Engineer: One feature of this site stands out, a glutamate on an exposed loop of the target with an arginine of the binder facing it. What are the two proteins?

Analyst: The target is dCTP deaminase from Pseudomonadota, an enzyme that converts dCTP to dUTP. The binder is a nanobody, numbered sequentially along the chain shown. Every structure and every outcome discussed here is computed; none of it has been measured in an assay.

Target, dCTP deaminase: MFLSDIKIRDLLEKGDLFITPKPAEKDIRPNAIRVHLCHTLIKYDDQTVDPGKDIEIKHSTIDLTRQPYTLKPGEFILGSTIESIKTPRNLCGFLDGRSTLARLGLNIHITAAVTDGLYEDARTITLEIQNAGNMHLVLSHKMAIGSLLFAELDQPVGQSTHGRYKGQKGATVANLKDQLT

Starting nanobody: EVQLVESGGGLVQAGDSLRLSCTASGRTISNKVVAWFRQAPGKEREFVSVIFPSSGSTDYADSVRGRFSISADSAKNTVYLQMNSLKPEDTAVYYCAVQILRYTASGGPLDLEDHWGQGTQVTVSS

Backbone model:
């Protein structure tokens, strides 16, 4: 069963669903939480990747706090939500785009719409941003980029999902700018 | 693989200055986020400063703002931390770190991870 805003508010008040920063009232939609674009984008360098092998992905980092980024037709880039989310073990999250942005050709997930890494620690959602259209699209810090829906599972998950940052203590480079600004 | 070598640490007196260097080999860091952290004995590692070399954006922990300055030299593949007006509470091992993006074929998520140098000791006596 997908959660309405009534159930989402109840879970947030009880602390069973944890979202930081706390959603503004305007961002609690009838069946979803609006999510916003973080200041950092990751642009892959041109390289050959064999998915069967461990490799470092060469990349550059784009900082949106100074100026927006223009995403060209066909360009793919990684982003992240500002929001960190932790779900109880009986919920599954679904990432959905905004219809307005989708009609401009902006896709925010390729196949990773369903969340499975939010049970252990609060995490941001990685965005797989693609310009599928023929226009140049501007990405700005804090823009409303998508929605997160929640569905009840028939039973709580029995298995933990491994994450890169699971059990990590102290400050990391990945989280610094969100924490400081 | 990235190798980060910190240098420039040492023993100084309160009020002195030091300049730390972080030189990368094996990879260009001029277009990556690079940060300095420090760890005092018995404490957790804490943020000191960060630079986004592509944009030139910098930021600092409040405890060092106005005293420390971070900069980069892309030609030398090096990031610097200029530490002025040093205090005994600045005593720590200083680490530089760069984000790398690691893909593992065994099916873990594609995540950013920090790659750390071995650190350089800074000791500030009163």
């Amino acid at each position: 069963m997908f959660l309405s805003d009534i159930k989402i508010r109840d879970l947030l008040e009880k602390g069973d669903l944890f979202i930081t920063p706390k959603p503004a009232e305007k961002d609690i939609r009838p069946n979803a939480i609006r999510v916003h674009l973080c200041h950092t984008l990751i642009k892959y360098d041109d390289q050959t990747v064999d998915p069967g092998k461990d490799i470092e992905i060469k990349h550059s980092t784009i900082d949106l706090t100074r100026q927006p980024y223009t995403l060209k037709p066909g360009e793919f880039i990684l982003g992240s939500t500002i929001e960190s989310i932790k779900t109880p073990r009986n919920l599954c999250g679904f990432l959905d785009g905004r219809s307005t942005l989708a009609r401009l050709g902006l896709n925010i997930h390729i196949t990773a719409a369903v969340t499975d890494g939010l049970y252990e620690d609060a995490r941001t959602i990685t965005l797989e941003i693609q310009n599928a259209g023929n226009m140049h699209l501007v990405l700005s810090h804090k823009m409303a980029i998508g929605s997160l829906l929640f569905a009840e599972l028939d039973q709580p998950v029995g298995q933990s999902t491994h994450g890169r940052y699971k059990g990590q203590k102290g400050a990391t480079v990945a989280n610094l700018k969100d924490q400081l600004t | 693989e990235v190798q980060l070598v910190e240098s420039g640490g040492g023993l100084v007196q309160a009020g002195d200055s030091l300049r730390l260097s972080c030189t990368a080999s094996g990879r260009t860091i001029s277009n990556k986020v690079v940060a300095w952290f420090r760890q005092a004995p018995g404490k957790e590692r804490e943020f000191v400063s960060v630079i986004f070399p592509s944009s030139g954006s910098t930021d600092y922990a409040d405890s060092v703002r106005g005293r420390f300055s971070i900069s980069a030299d892309s030609a030398k593949n090096t990031v610097y931390l200029q530490m002025n007006s040093l205090k005994p509470e600045d005593t720590a091992v200083y680490y530089c770190a760069v984000q790398i993006l690691r893909y593992t074929a065994s099916g873990g998520p594609l995540d950013l991870e920090d790659h750390w140098g071995q650190g350089t000791q800074v000791t500030v006596s009163s």

Engineer: Place that glutamate for me, and the surface around it.

Analyst: It is target Glu56, modelled in a salt bridge with binder Arg27 in CDR1, while Ile100 of CDR3 packs against it. On the same loop, target Pro51, Lys53, Ile55 and Ile57 surround binder Tyr103. Beyond the loop lie a strand with His59, Thr61 and Asp63, and a helix with Leu176, Lys177 and Leu180.

Engineer: The first round is K32Q, in CDR1. Does K32Q compromise recognition of the target?

Analyst: Lys32 hydrogen-bonds to the backbone of target His59 and packs against that residue. No, recognition is predicted to improve, and by a large margin, so Gln32 is carried forward. Gln32 keeps the hydrogen bond but not the packing. Shedding a positive charge while keeping the bond may help, though the contacts don't account for so large a gain.

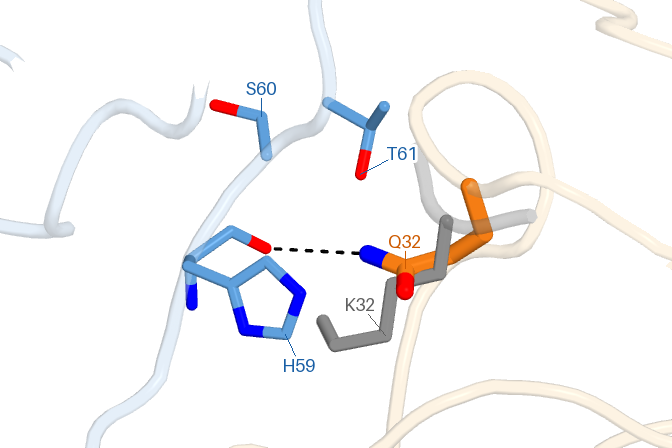
Close-up of K32Q with target His59, Ser60 and Thr61; the old side chain is gray, the new one orange and the target's residues blue. Here and below, any dashes link polar atoms that lie close in one sampled model; a bond that most other predictions lack is treated as absent in the text.

Engineer: Next, N31T/L112M/D114Y, one replacement in CDR1 and two in CDR3. Give me a call: keep, cut, or indifferent?

Analyst: Asn31 packs on target Ser60 and pairs backbone to backbone with Thr61. Leu112 packs on Ile42. Asp114 hydrogen-bonds to Thr172 and to the backbone of Val173 and Ala174. Cut; predicted binding worsens. Thr31 keeps its predecessor's contacts, Met112 makes only light ones, and Tyr114 packs on Val173 without the hydrogen bonds. That loss is a plausible cause, but the three came together and can't be separated.

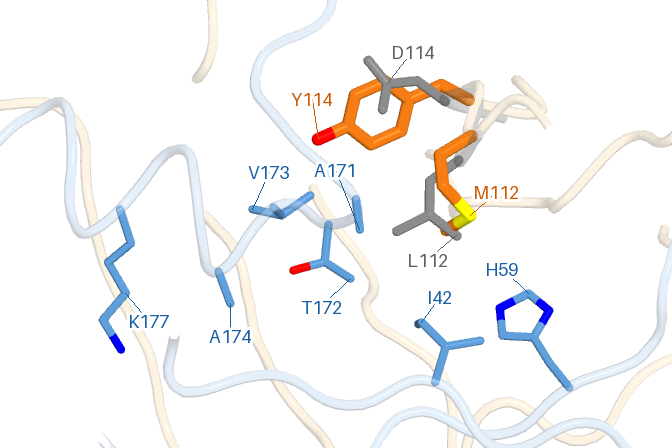
Close-up of D114Y and L112M, with target Ile42, His59, Ala171, Thr172, Val173, Ala174 and Lys177.

Engineer: So the best design so far still differs from the start only at Gln32. On it, F52I in CDR2: determine whether binding rises.

Analyst: Phe52 packs on target Thr61, Asp63 and Leu180. No, predicted binding stays flat, and Phe52 remains. Ile52 reaches the same three residues, but only lightly. Both side chains are hydrophobic, which may be why the smaller one costs little.

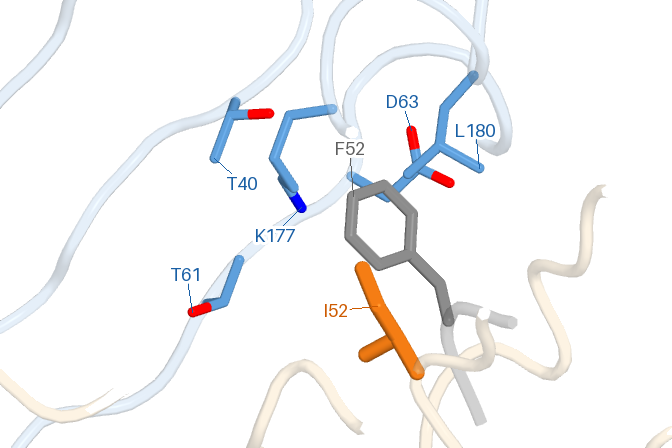
Close-up of F52I with target Thr40, Thr61, Asp63, Lys177 and Leu180.

Engineer: Now N31D/Y103I/L110K, the first in CDR1 and the others in CDR3. Can this set be regarded as beneficial for engagement of the target?

Analyst: Asn31 has the Ser60 and Thr61 contacts already described. Tyr103 packs on target Pro51, Lys53, Ile55 and Ile57, hydrogen-bonds to the backbone of Pro51, and pairs backbone to backbone with Ile55. Leu110 lightly touches Tyr44 and Ile57. No, the set is predicted to be strongly detrimental, and it is dropped. The model can't settle on a binding arrangement, so there are no new contacts to read. Isoleucine lacks tyrosine's ring and hydroxyl, a likely part of the loss, but no single replacement can be blamed.

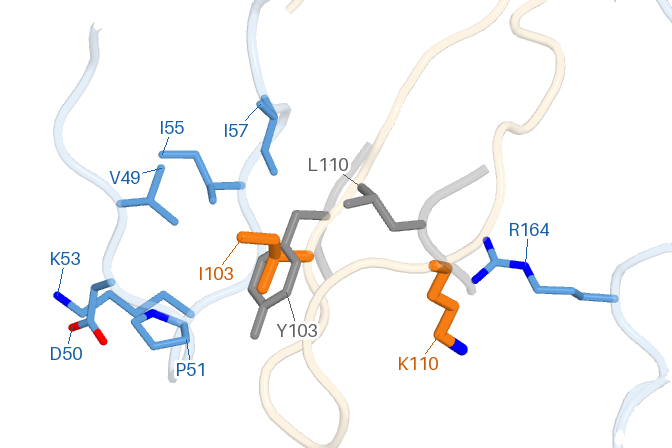
Close-up of Y103I and L110K with target Val49, Asp50, Pro51, Lys53, Ile55, Ile57 and Arg164.

Engineer: A97M, at the base of CDR3: does it weaken binding?

Analyst: Ala97 packs on target Val173. Yes, it is predicted to, so Ala97 stays. Met97 packs on Leu176 instead, the whole binder shifts, and Asn31 loses its backbone pairing with Thr61. The extra bulk of methionine is the probable reason.

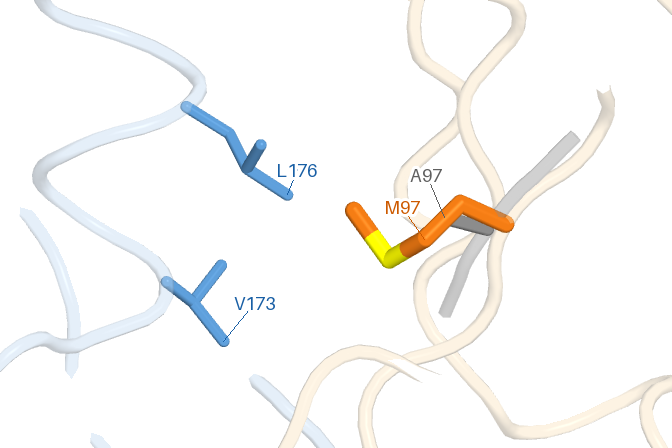
Close-up of A97M with target Val173 and Leu176.

Engineer: The next round is F52L/T104S/P109Q, one replacement in CDR2 and two in CDR3. Would it be considered an affinity-maturing change?

Analyst: Phe52 packs on target Thr61, Asp63 and Leu180, Thr104 lightly touches Asp54, and Pro109 packs on Tyr165. Yes, it is predicted to mature affinity, and all three are carried forward. Leu52 keeps Thr61 and Asp63 but gives up Leu180. Ser104 touches Asp54 as lightly as before, and Gln109 has no steady partner. Elsewhere, Leu101 gains packing on His59 and Leu110 on Ile57. The contacts don't show which replacement helps.

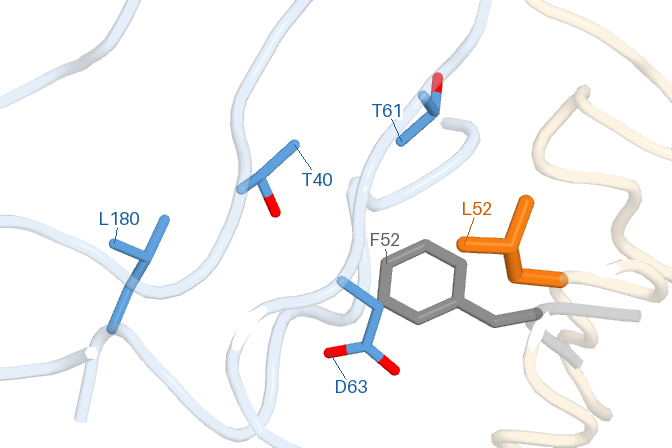
Close-up of F52L with target Thr40, Thr61, Asp63 and Leu180.

Engineer: The best design so far now has Gln32, Leu52, Ser104 and Gln109. Does L52T compromise its recognition of the target?

Analyst: Leu52 packs on target Thr61 and Asp63. Yes, recognition is predicted to be compromised, and Leu52 stays. Thr52 only grazes Asp63. Threonine is smaller and more polar than leucine, so it probably gives up hydrophobic packing here.

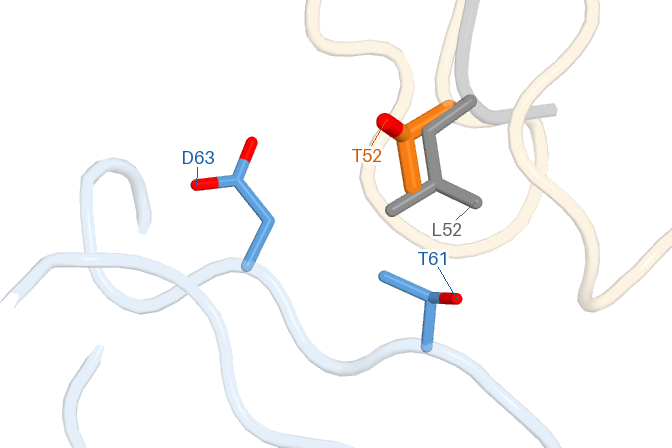
Close-up of L52T with target Thr61 and Asp63.

Engineer: Give me a call on R102K, in CDR3: keep, cut, or indifferent?

Analyst: Arg102 lightly touches target Ile55 and Glu56. Indifferent; predicted binding is flat, and Arg102 remains. Lys102 packs more closely on Glu56, while Leu110 loses its packing on Ile57. The positive charge is there either way, which may explain the small effect.

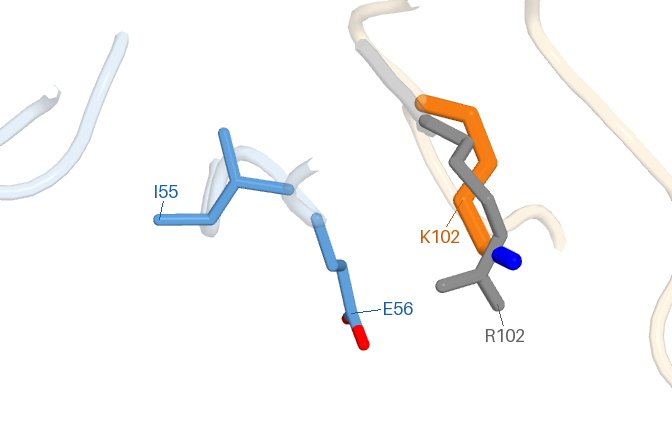
Close-up of R102K with target Ile55 and Glu56.

Engineer: Determine whether binding rises after D111E, also in CDR3.

Analyst: Asp111 has no steady contact with the target. No, predicted binding stays flat, and Asp111 is retained. Glu111 lightly touches target Lys166 and Gly167, while framework Phe37 loses packing on Ala171, Thr172 and Val173. The negative charge is unchanged, and the longer side chain finds little to hold.

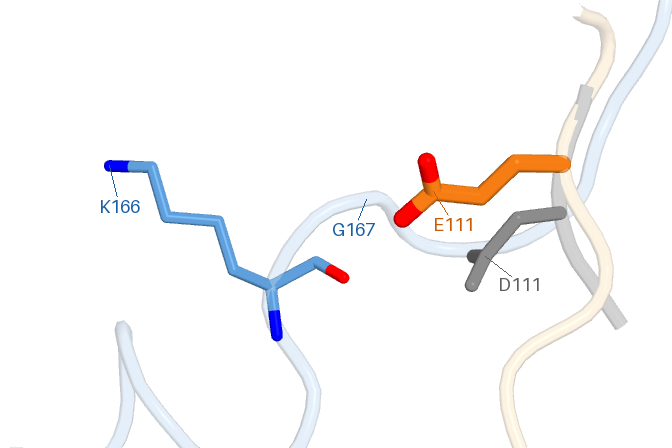
Close-up of D111E with target Lys166 and Gly167.

Engineer: D114F, at the end of CDR3: can it be regarded as beneficial for engagement of the target?

Analyst: Asp114 now packs on target Thr172. Yes, it is predicted to be beneficial, and Phe114 is carried forward. The binder shifts, and Phe114 packs on Leu180, joined there by framework Phe37 and Phe47. A hydrophobic ring probably suits that leucine better than a charged side chain does.

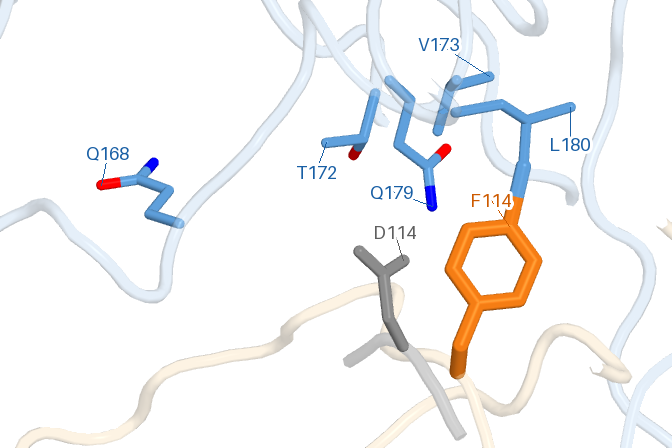
Close-up of D114F with target Gln168, Thr172, Val173, Gln179 and Leu180.

Engineer: With Phe114 added to the best design so far, does L101H in CDR3 weaken binding?

Analyst: Leu101 packs on target Tyr44, Ile57 and His59, and pairs backbone to backbone with Ile57. Yes, it is predicted to, and Leu101 stays. His101 keeps the backbone pairing, packs on Ile42 and Tyr44, and gains a hydrogen bond to Tyr44. That bond apparently doesn't repay the loss of a greasy side chain against Ile57.

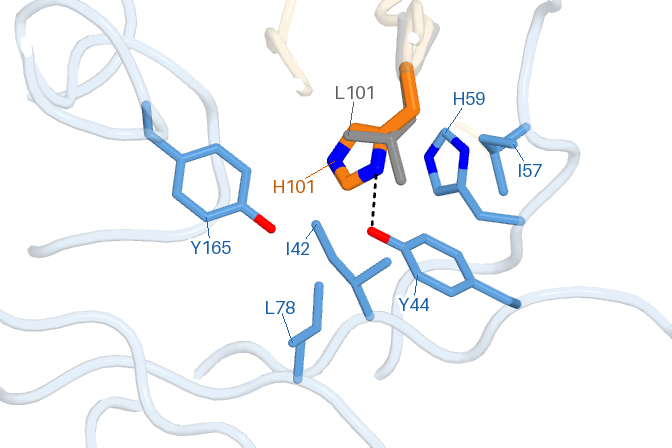
Close-up of L101H with target Ile42, Tyr44, Ile57, His59, Leu78 and Tyr165.

Engineer: S55T/S57P/I100E puts two replacements in CDR2 and one in CDR3. Would it be considered an affinity-maturing change?

Analyst: Ser55 hydrogen-bonds to target Asp63, and its backbone bonds to Arg66. Ser57 hydrogen-bonds to both of those residues, and Ile100 packs on Glu56. No, the set is predicted to erode affinity, and it is dropped. Thr55 keeps its bonds, Pro57 loses both of its own, and Glu100 sits near Glu56 with the same charge. Either of the last two could be responsible; the round can't say which.

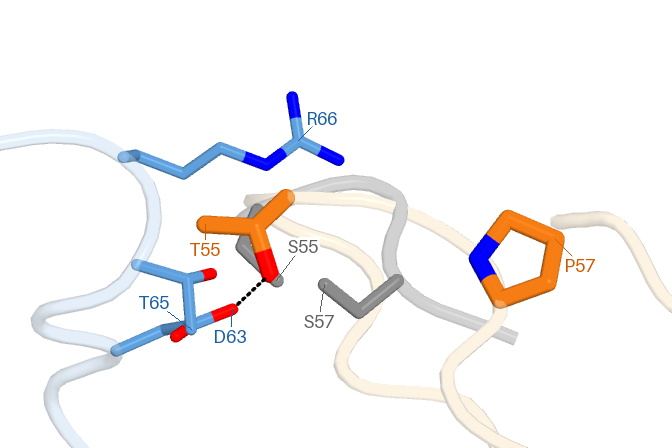
Close-up of S55T and S57P with target Asp63, Thr65 and Arg66.

Engineer: Does S104N, in CDR3, compromise recognition of the target?

Analyst: Ser104 lightly touches target Asp54. No, recognition is predicted to be unaffected, and Ser104 remains. Asn104 touches Asp54 just as lightly, so one polar side chain seems to stand in for another.

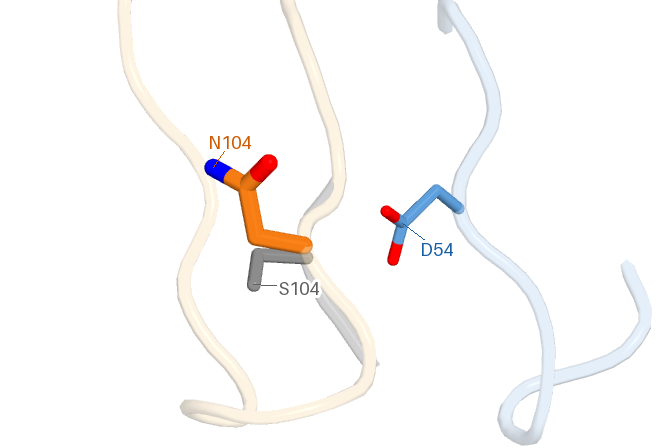
Close-up of S104N with target Asp54.

Engineer: Two residues along, S106R: keep, cut, or indifferent?

Analyst: Ser106 also has only a light touch on target Asp54. Indifferent; predicted binding is flat, and Ser106 stays. Arg106 might be expected to attract the aspartate, but it shows no salt bridge, only the same faint contact.

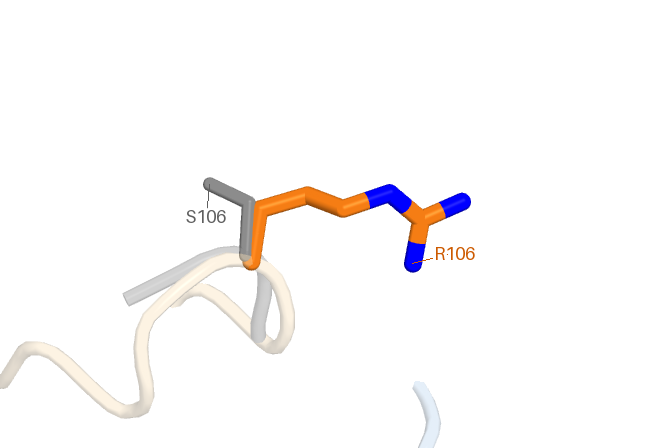
Close-up of S106R, with no target residue near enough to be drawn.

Engineer: L52F/S57G/Q99F, two replacements in CDR2 and one in CDR3. Determine whether binding rises.

Analyst: Leu52 packs on target Thr61, Ser57 hydrogen-bonds to Asp63 and Arg66, and Gln99 hydrogen-bonds to Gln179. No, predicted binding falls, and by a large margin, so the set is rejected. The binder shifts: Phe52 packs on Thr40 and Asp63, Phe99 packs on Ile42, and Gly57 makes only light contacts. Asn31 loses its hold on Ser60 and Thr61, and Gln32 its bond to His59. Losing the polar side chains at 57 and 99 may contribute, but the three can't be separated.

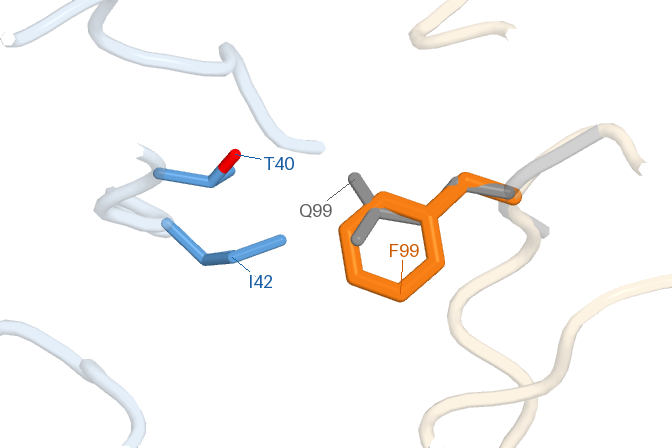
Close-up of Q99F, the old binder laid onto the new pose, with target Thr40 and Ile42.

Engineer: Which design comes out best overall?

Analyst: The one carrying K32Q/F52L/T104S/P109Q/D114F, predicted to bind far better than the start. In its model, Gln109 hydrogen-bonds to the backbone of target Arg164 and Gly167.

Best design overall: EVQLVESGGGLVQAGDSLRLSCTASGRTISNQVVAWFRQAPGKEREFVSVILPSSGSTDYADSVRGRFSISADSAKNTVYLQMNSLKPEDTAVYYCAVQILRYSASGGQLDLEFHWGQGTQVTVSS

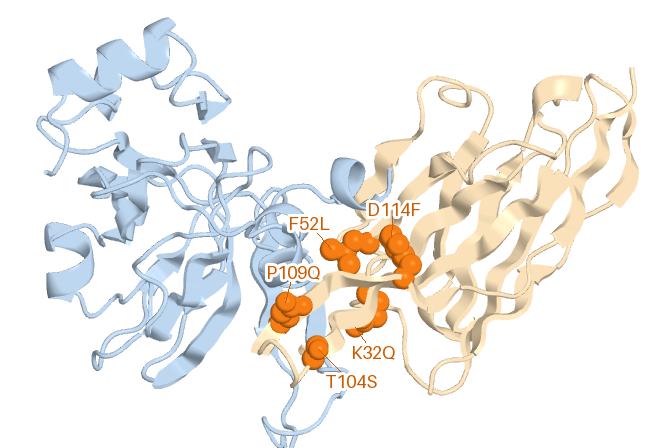
The whole complex, target pale blue and binder pale orange, with the side chains that differ from the start as orange spheres.

Engineer: What does this target want from a binder?

Analyst: The predictions favor a hydrophobic core in CDR3. Position 101 wants a greasy side chain against Ile57, since histidine costs binding. Tyr103 has the richest set of contacts on the loop and is best left alone, though its one replacement came in a group.

At 52, leucine is a sound choice: phenylalanine and isoleucine rank alike, while threonine is worse. At 114, phenylalanine suits Leu180; tyrosine did poorly, but in different company and before the binder shifted. Position 97 favors something small.

Polar positions matter too. Position 32 favors a neutral side chain that still bonds to the backbone of His59. Ser57, which bonds to Asp63 and Arg66, is worth keeping, though both rounds that changed it changed other positions as well. Near Glu56, keep Arg27 and avoid adding acid, with the same caution about the grouped evidence. Positions 102, 104, 106 and 111 tolerated the single replacements tried, so they offer room for change but little predicted gain.